The target is a bacterial Uma2 family endonuclease, or possibly one domain of it.

Target sequence: MATTGTQRMTLEEYRTLPEGPPFYEFEEGELIMVASPTPEHQDVVGVLWYSLWQHVRQQQLGRVIRELDVYLPDGRGYIPDLAFLSTERQHLLDPTDRKIHGAPDLVVEVTSSVPERDRVHKFRVYFDNGVAWYWIVDSTTLAIEEYHATPQGYLRTASIAAGEEFRPQLFPGLTLNLVALLGVNPPSNPSA

Starting minibinder sequence: GNVILLEFEFRGEDRKAYVYFEADEEEVELFIFVELDDGRELYFPIDVPAPYPFDSLEEIEEFVKEEAEENIEEVLEEFFAEEELQ

All structures and effects on binding described here are a prediction model's estimates, and none was measured.

Round 1 combined the binder mutations E29->Q and V75->H. E29, on strand 3, had formed a salt bridge with target R124, while the helical V75 had rested against target Q152. The calculation was essentially indifferent to the pair, and the starting design was kept. Q29 only grazed R124, but H75 still met Q152, now joined by binder L42. The salt bridge may have been dispensable, or its loss offset.

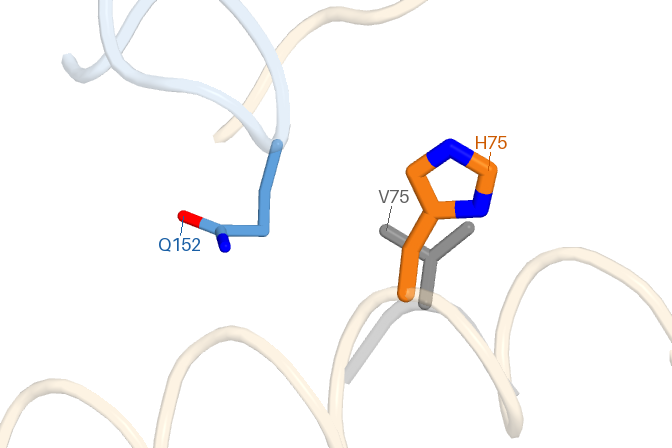
V75->H beside target Q152, with the old side chain in gray, the new one in orange and target residues in blue. Throughout, dashed lines are the polar contacts of just the one model drawn; the text counts only contacts that most of the models share.

Round 2 introduced E29->D, F31->M and L42->F. Next to the E29 salt bridge, F31 had covered target V120 and R124, and L42, on strand 4, had touched target G153 and L155. The set was predicted to destabilize the complex. D29 no longer formed the salt bridge, and M31 reached only V120. F42 spread onto target T150, Q152 and Y154, but binder F33 left target V120 and F123, suggesting that bulk at one site cost packing at another.

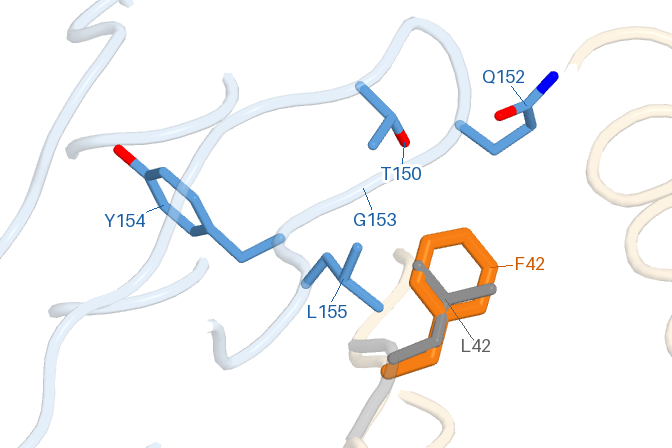
L42->F with target T150 and Q152 through L155.

In round 3, E29->V accompanied E41->V and F79->I. E41, on strand 4, had hydrogen-bonded to target Y147 and met target R156 through both packing and a backbone hydrogen bond. The helical F79 had lain against target Q152 and L155. This variant came out behind. V41 held R156 but not Y147, V29 gave up the salt bridge, and I79 lost L155. Several modest losses probably added up.

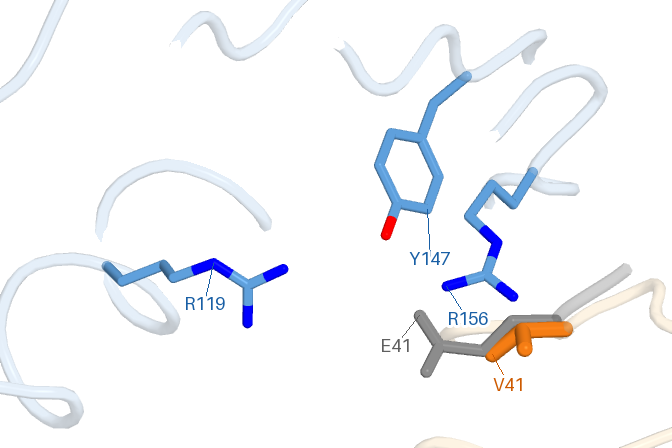
E41->V with target R119, Y147 and R156.

Round 4 changed three consecutive residues with G39->E, R40->W and E41->F. The backbone of G39, in a loop, had hydrogen-bonded to target R156, and R40 had leaned on target L155. The calculation strongly disfavored the result. W40 added target T157 and F41 retained R156, but E39 lost the hydrogen bond, and binder Y43 stopped packing against target R124. Glycine may have allowed a loop shape that glutamate could not, although the two new rings could also have been responsible.

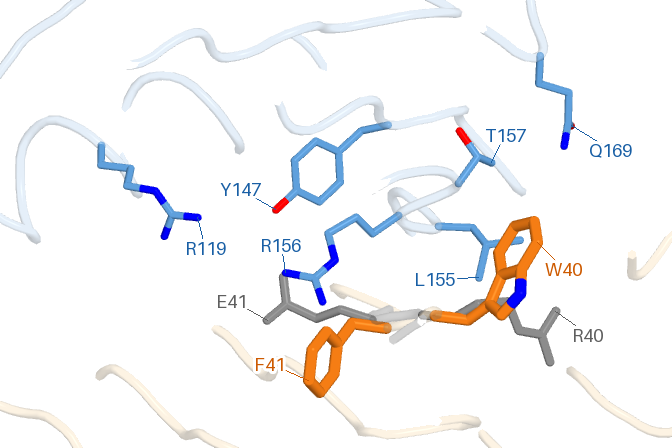
E41->F and R40->W with nearby target residues, including Y147, L155, R156 and T157.

Round 5 paired F31->V with Y43->F. Like F31, Y43 had packed against target R124. It had also touched target F123 and Y154 and hydrogen-bonded to the backbones of R124 and Y154. The pair was computed to be unfavorable. F43 kept its F123 and Y154 contacts, but neither new residue held R124. The missing hydroxyl and the shorter reach of valine likely loosened the grip on that target helix.

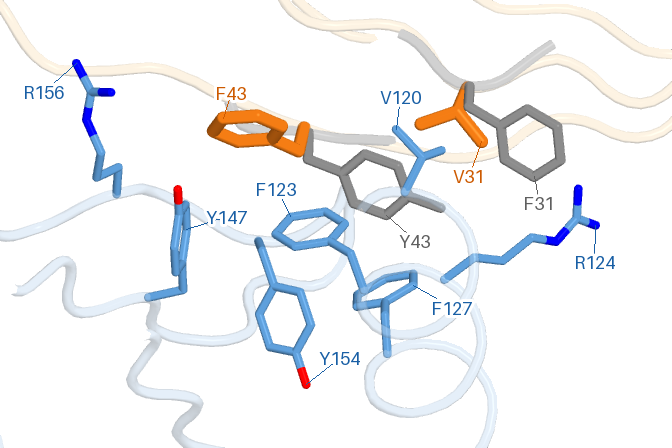
Y43->F and F31->V with target residues including V120, F123, R124 and Y154.

The mutations in round 6 were F31->W, at the contact with target V120 and R124, and F44->Q, where the old ring had only brushed target Q152 and G153. Together they were expected to hurt considerably. W31 kept both contacts and added a hydrogen bond to the V120 backbone, while Q44 remained marginal. Binder E29 lost its salt bridge, and binder E41 traded its Y147 bond for a salt bridge with target R156. Tryptophan may have crowded its neighbors, or F44 may have supported the binder's own core.

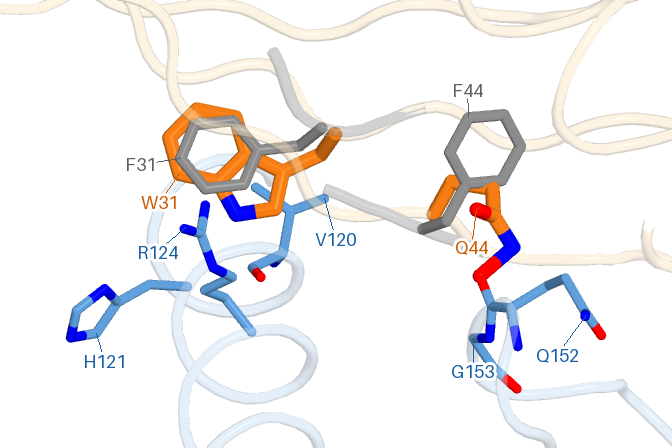
F31->W and F44->Q with target V120, H121, R124, Q152 and G153.

Round 7 tested Y20->K, E41->F and D47->Q. Y20, on strand 2, had packed against target E116 and V120, E41 had bridged target Y147 and R156, and D47 had made a second salt bridge to target R124. The design fell far behind in the prediction. K20 touched only E116, Q47 had no lasting contact, and F41 kept R156 while binder Y43 again lost its packing on R124. Weaker coverage of V120 and R124 was a plausible cause.

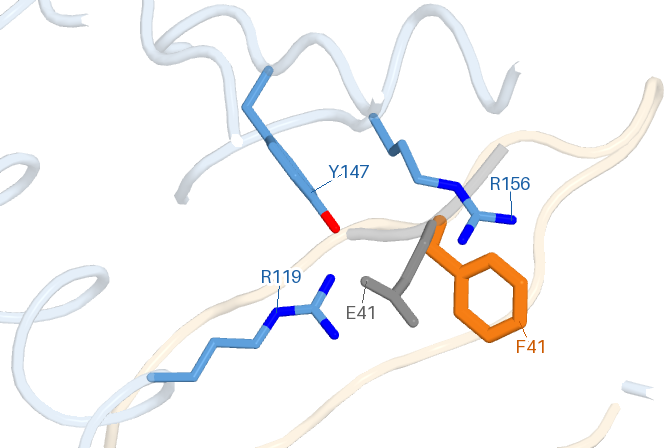
E41->F with target R119, Y147 and R156.

Round 8 applied R40->I, E41->S and D47->Q along strand 4, where the old residues had engaged target L155, Y147 and R156, and R124, respectively. These were computed to be highly unfavorable. I40 reached target T157 as well as L155, and S41 gained a hydrogen bond to R156. However, Q47 scarcely met R124, and binder Y43 and P45 both let go of it. Local gains apparently could not make up for releasing this arginine.

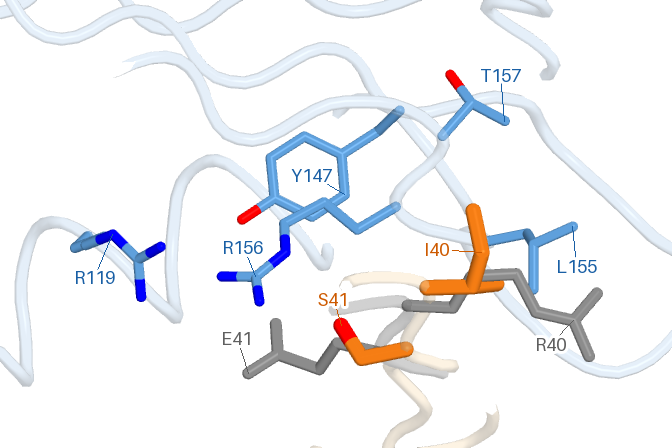
E41->S and R40->I with target R119, Y147 and L155 through T157.

Round 9 brought L36->V, R40->D and Y43->E. L36 had skimmed target L155 and R40 had packed against it, while Y43 had lain among target F123, R124 and Y154. Severe destabilization was predicted, and the binder could not be placed reliably. No new contacts could be read, but putting a charge in place of the central ring of a largely aromatic patch was likely costly.

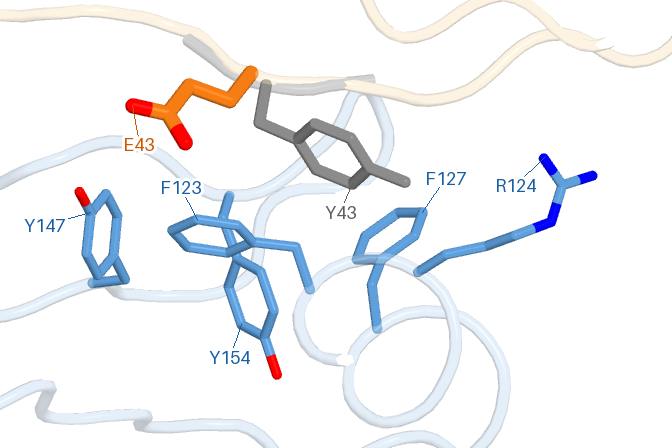
Y43->E with target F123, R124, F127, Y147 and Y154.

In round 10, Y20->K and F79->A replaced two rings, one that had contacted target E116 and V120 and one that had contacted target Q152 and L155. The pair was heavily disfavored, and the model settled on no trustworthy binding arrangement. Removing broad nonpolar surfaces from two separate patches may have left too little to orient the binder.

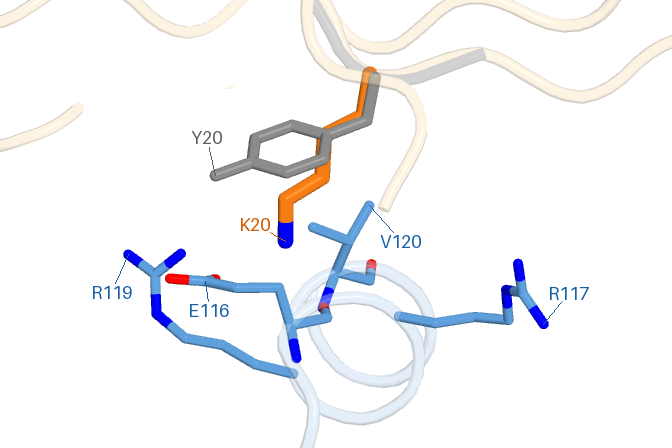
Y20->K, overlaid on the earlier design's pose, with target E116, R117, R119 and V120.

Round 11 made the mutations E41->A, beside target Y147 and R156, and L42->Y, where leucine had met target G153 and L155. They were expected to hurt. A41 retained R156, and Y42 packed more widely and hydrogen-bonded to target T150 and the G153 backbone. Yet binder E29 lost its salt bridge, and binder F33 left target V120 and F123, as in round 2. That recurrence suggested that a ring at position 42 shifted the binder against the target helix.

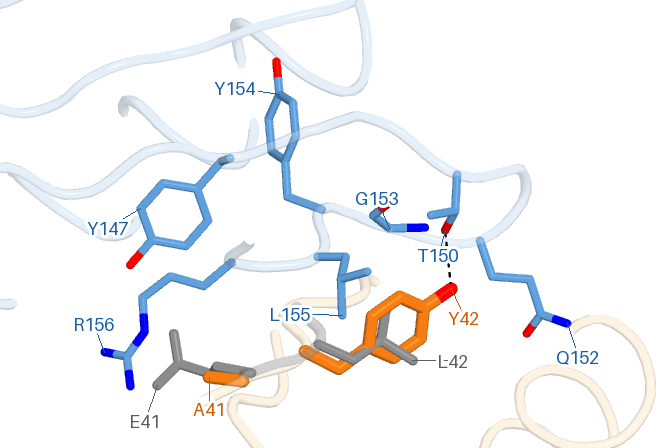
L42->Y and E41->A with target Y147, T150 and Q152 through R156.

Round 12 comprised G39->E, E41->D and E82->H. G39 and E41 had both bonded to target R156, whereas the helical E82 had only skirted target P151 and Q152. The calculation disfavored this combination. D41 formed a salt bridge with R156 and H82 stayed peripheral, but E39 made no persistent contact and binder E29 lost its bridge to target R124. The new ion pair seemingly did not repay those losses.

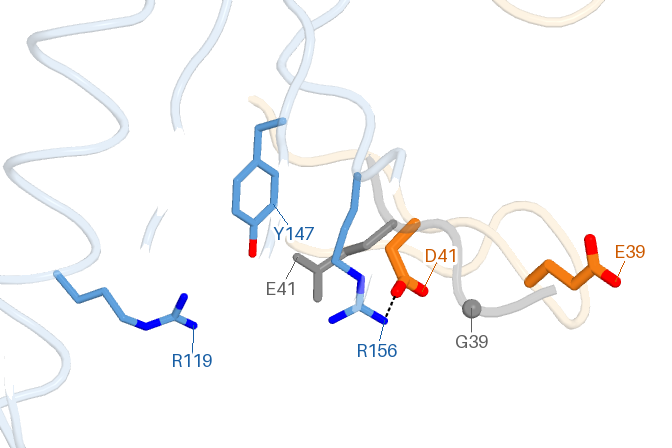
E41->D and G39->E with target R119, Y147 and R156.

Round 13 introduced G1->M at the N-terminus, D24->R in a loop and E67->H in the helix. None of the old residues had been in consistent contact with the target. The set was predicted to stabilize the complex, and this variant became the best design so far, carrying all three mutations forward. M1 packed against target R117 and V120, and binder E78 came to rest on target Q152, while R24 and H67 stayed clear of the interface. Methionine plausibly extended the nonpolar cover over the target helix, although its contribution was not isolated.

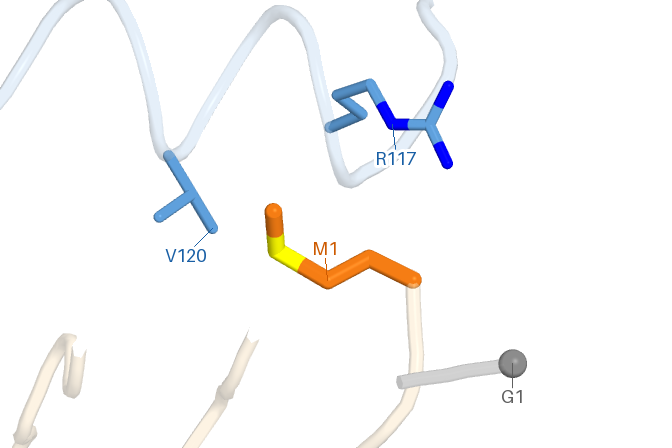
G1->M with target R117 and V120.

On that background, round 14 tested F33->W, E41->R and P45->R. F33, on strand 3, had packed against target V120 and F123, E41 against target R156, and P45 against target R124 and F127. The outcome was computed to be very unfavorable. R45 found a salt bridge with target D128, but it and binder R24 lay close to R124, while R41 lay close to R156. W33 exchanged F123 for target E116, which binder Y20 released. Repulsion between arginines and disturbed packing probably both contributed.

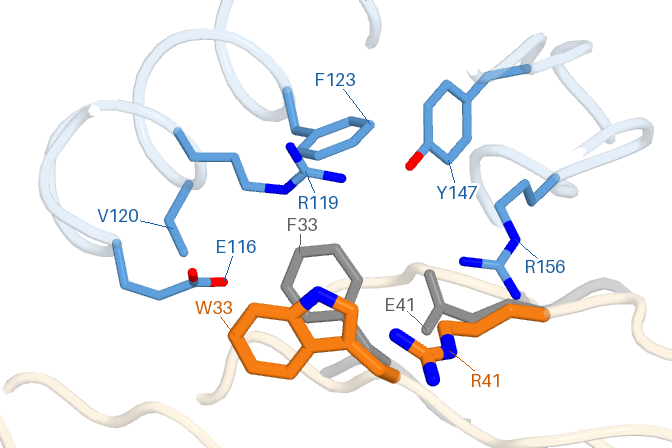
E41->R and F33->W with target E116, R119, V120, F123, Y147 and R156.

Round 15 combined E41->Y, next to target Y147 and R156, with E78->Y, where glutamate had touched target Q152. The pair came out behind the best design so far. Y41 kept R156 but not the Y147 bond, Y78 stayed on Q152, and binder Y20 lost a hydrogen bond to target E116. Neither ring found a new partner, but these small changes did not clearly explain the result.

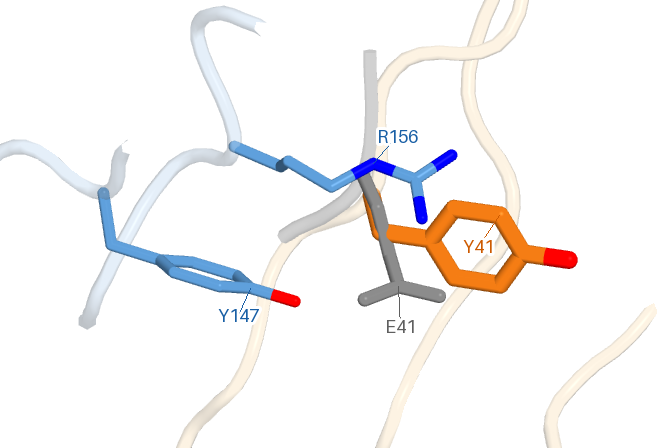
E41->Y with target Y147 and R156.

Round 16 applied F33->L, E41->Q and F79->E. The old residues had contacted target V120 and F123, Y147 and R156, and Q152 and L155, respectively. The mutations were expected to hurt badly, and the binder's position became too uncertain to assign contacts. As in round 10, two rings had been removed, including F79. A carboxylate was probably also a poor neighbor for the nonpolar L155.

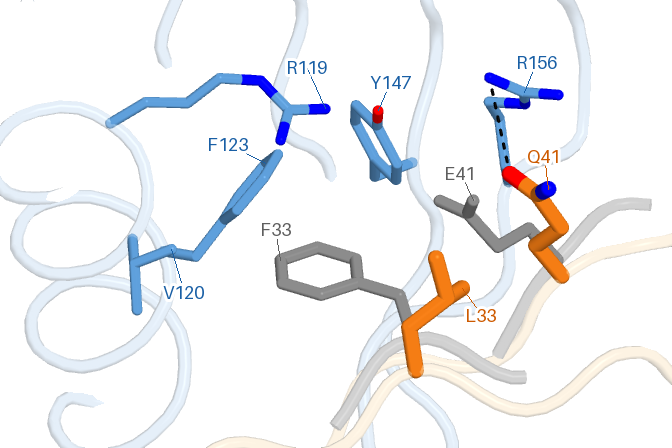
E41->Q and F33->L with target R119, V120, F123, Y147 and R156.

Round 17 paired F31->H, against target V120 and R124, with E41->I, beside target Y147 and R156. The calculation favored this variant, and both mutations were kept. H31 preserved both contacts, which methionine and valine had not, with less bulk than tryptophan. I41 retained the packing and backbone bond with R156, so the Y147 hydrogen bond was evidently not essential. Isoleucine suits strands, but the similar valine had been part of a disfavored set, and the contacts did not reveal the source of the gain.

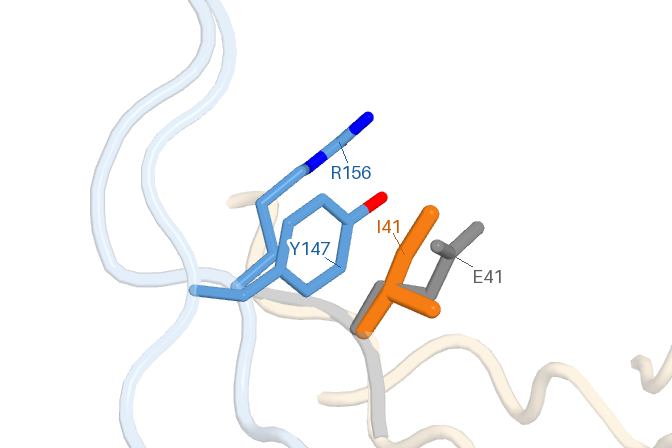
E41->I with target Y147 and R156.

The best design overall came from round 17 and carried G1->M, D24->R, F31->H, E41->I and E67->H. It came out far ahead of the starting design in the prediction, with a confidently modelled interface.

Final sequence: MNVILLEFEFRGEDRKAYVYFEAREEEVELHIFVELDDGRILYFPIDVPAPYPFDSLEEIEEFVKEHAEENIEEVLEEFFAEEELQ

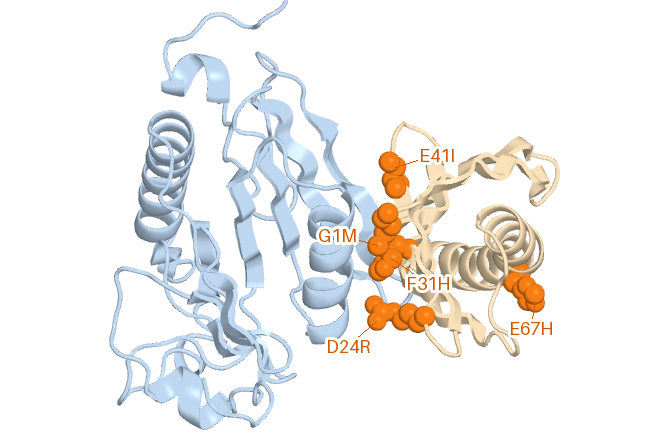
The final complex, with the target in pale blue, the binder in pale orange and side chains that differ from the start as orange spheres.

Although no mutation was tested alone, the predictions favored a binder that paired with the target's strand and covered the adjacent helix. Binder positions 41 and 43 supplied backbone hydrogen bonds to target R156 and Y154, supported by glycine at 39. The preferred side chains there were isoleucine at 41, leucine at 42 and tyrosine at 43, whose ring and hydroxyl both appeared useful. Over target V120 and F123, the calculation favored methionine at 1, aromatic residues at 20 and 33, and a compact ring such as histidine at 31. Target R124 was best surrounded by binder H31, Y43, P45 and the acidic E29 and D47, of which E29 seemed the more replaceable. Binder E22 paired with target R117, and F79 covered target Q152 and L155.

The disfavored designs suggested avoiding positive charges beside target R124 and R156, rings at binder position 42, tryptophan at 31 or 33, and small or charged replacements for the rings at 20, 43 and 79. Extra contacts were generally not predicted to help when they came at the expense of the hold on the target helix.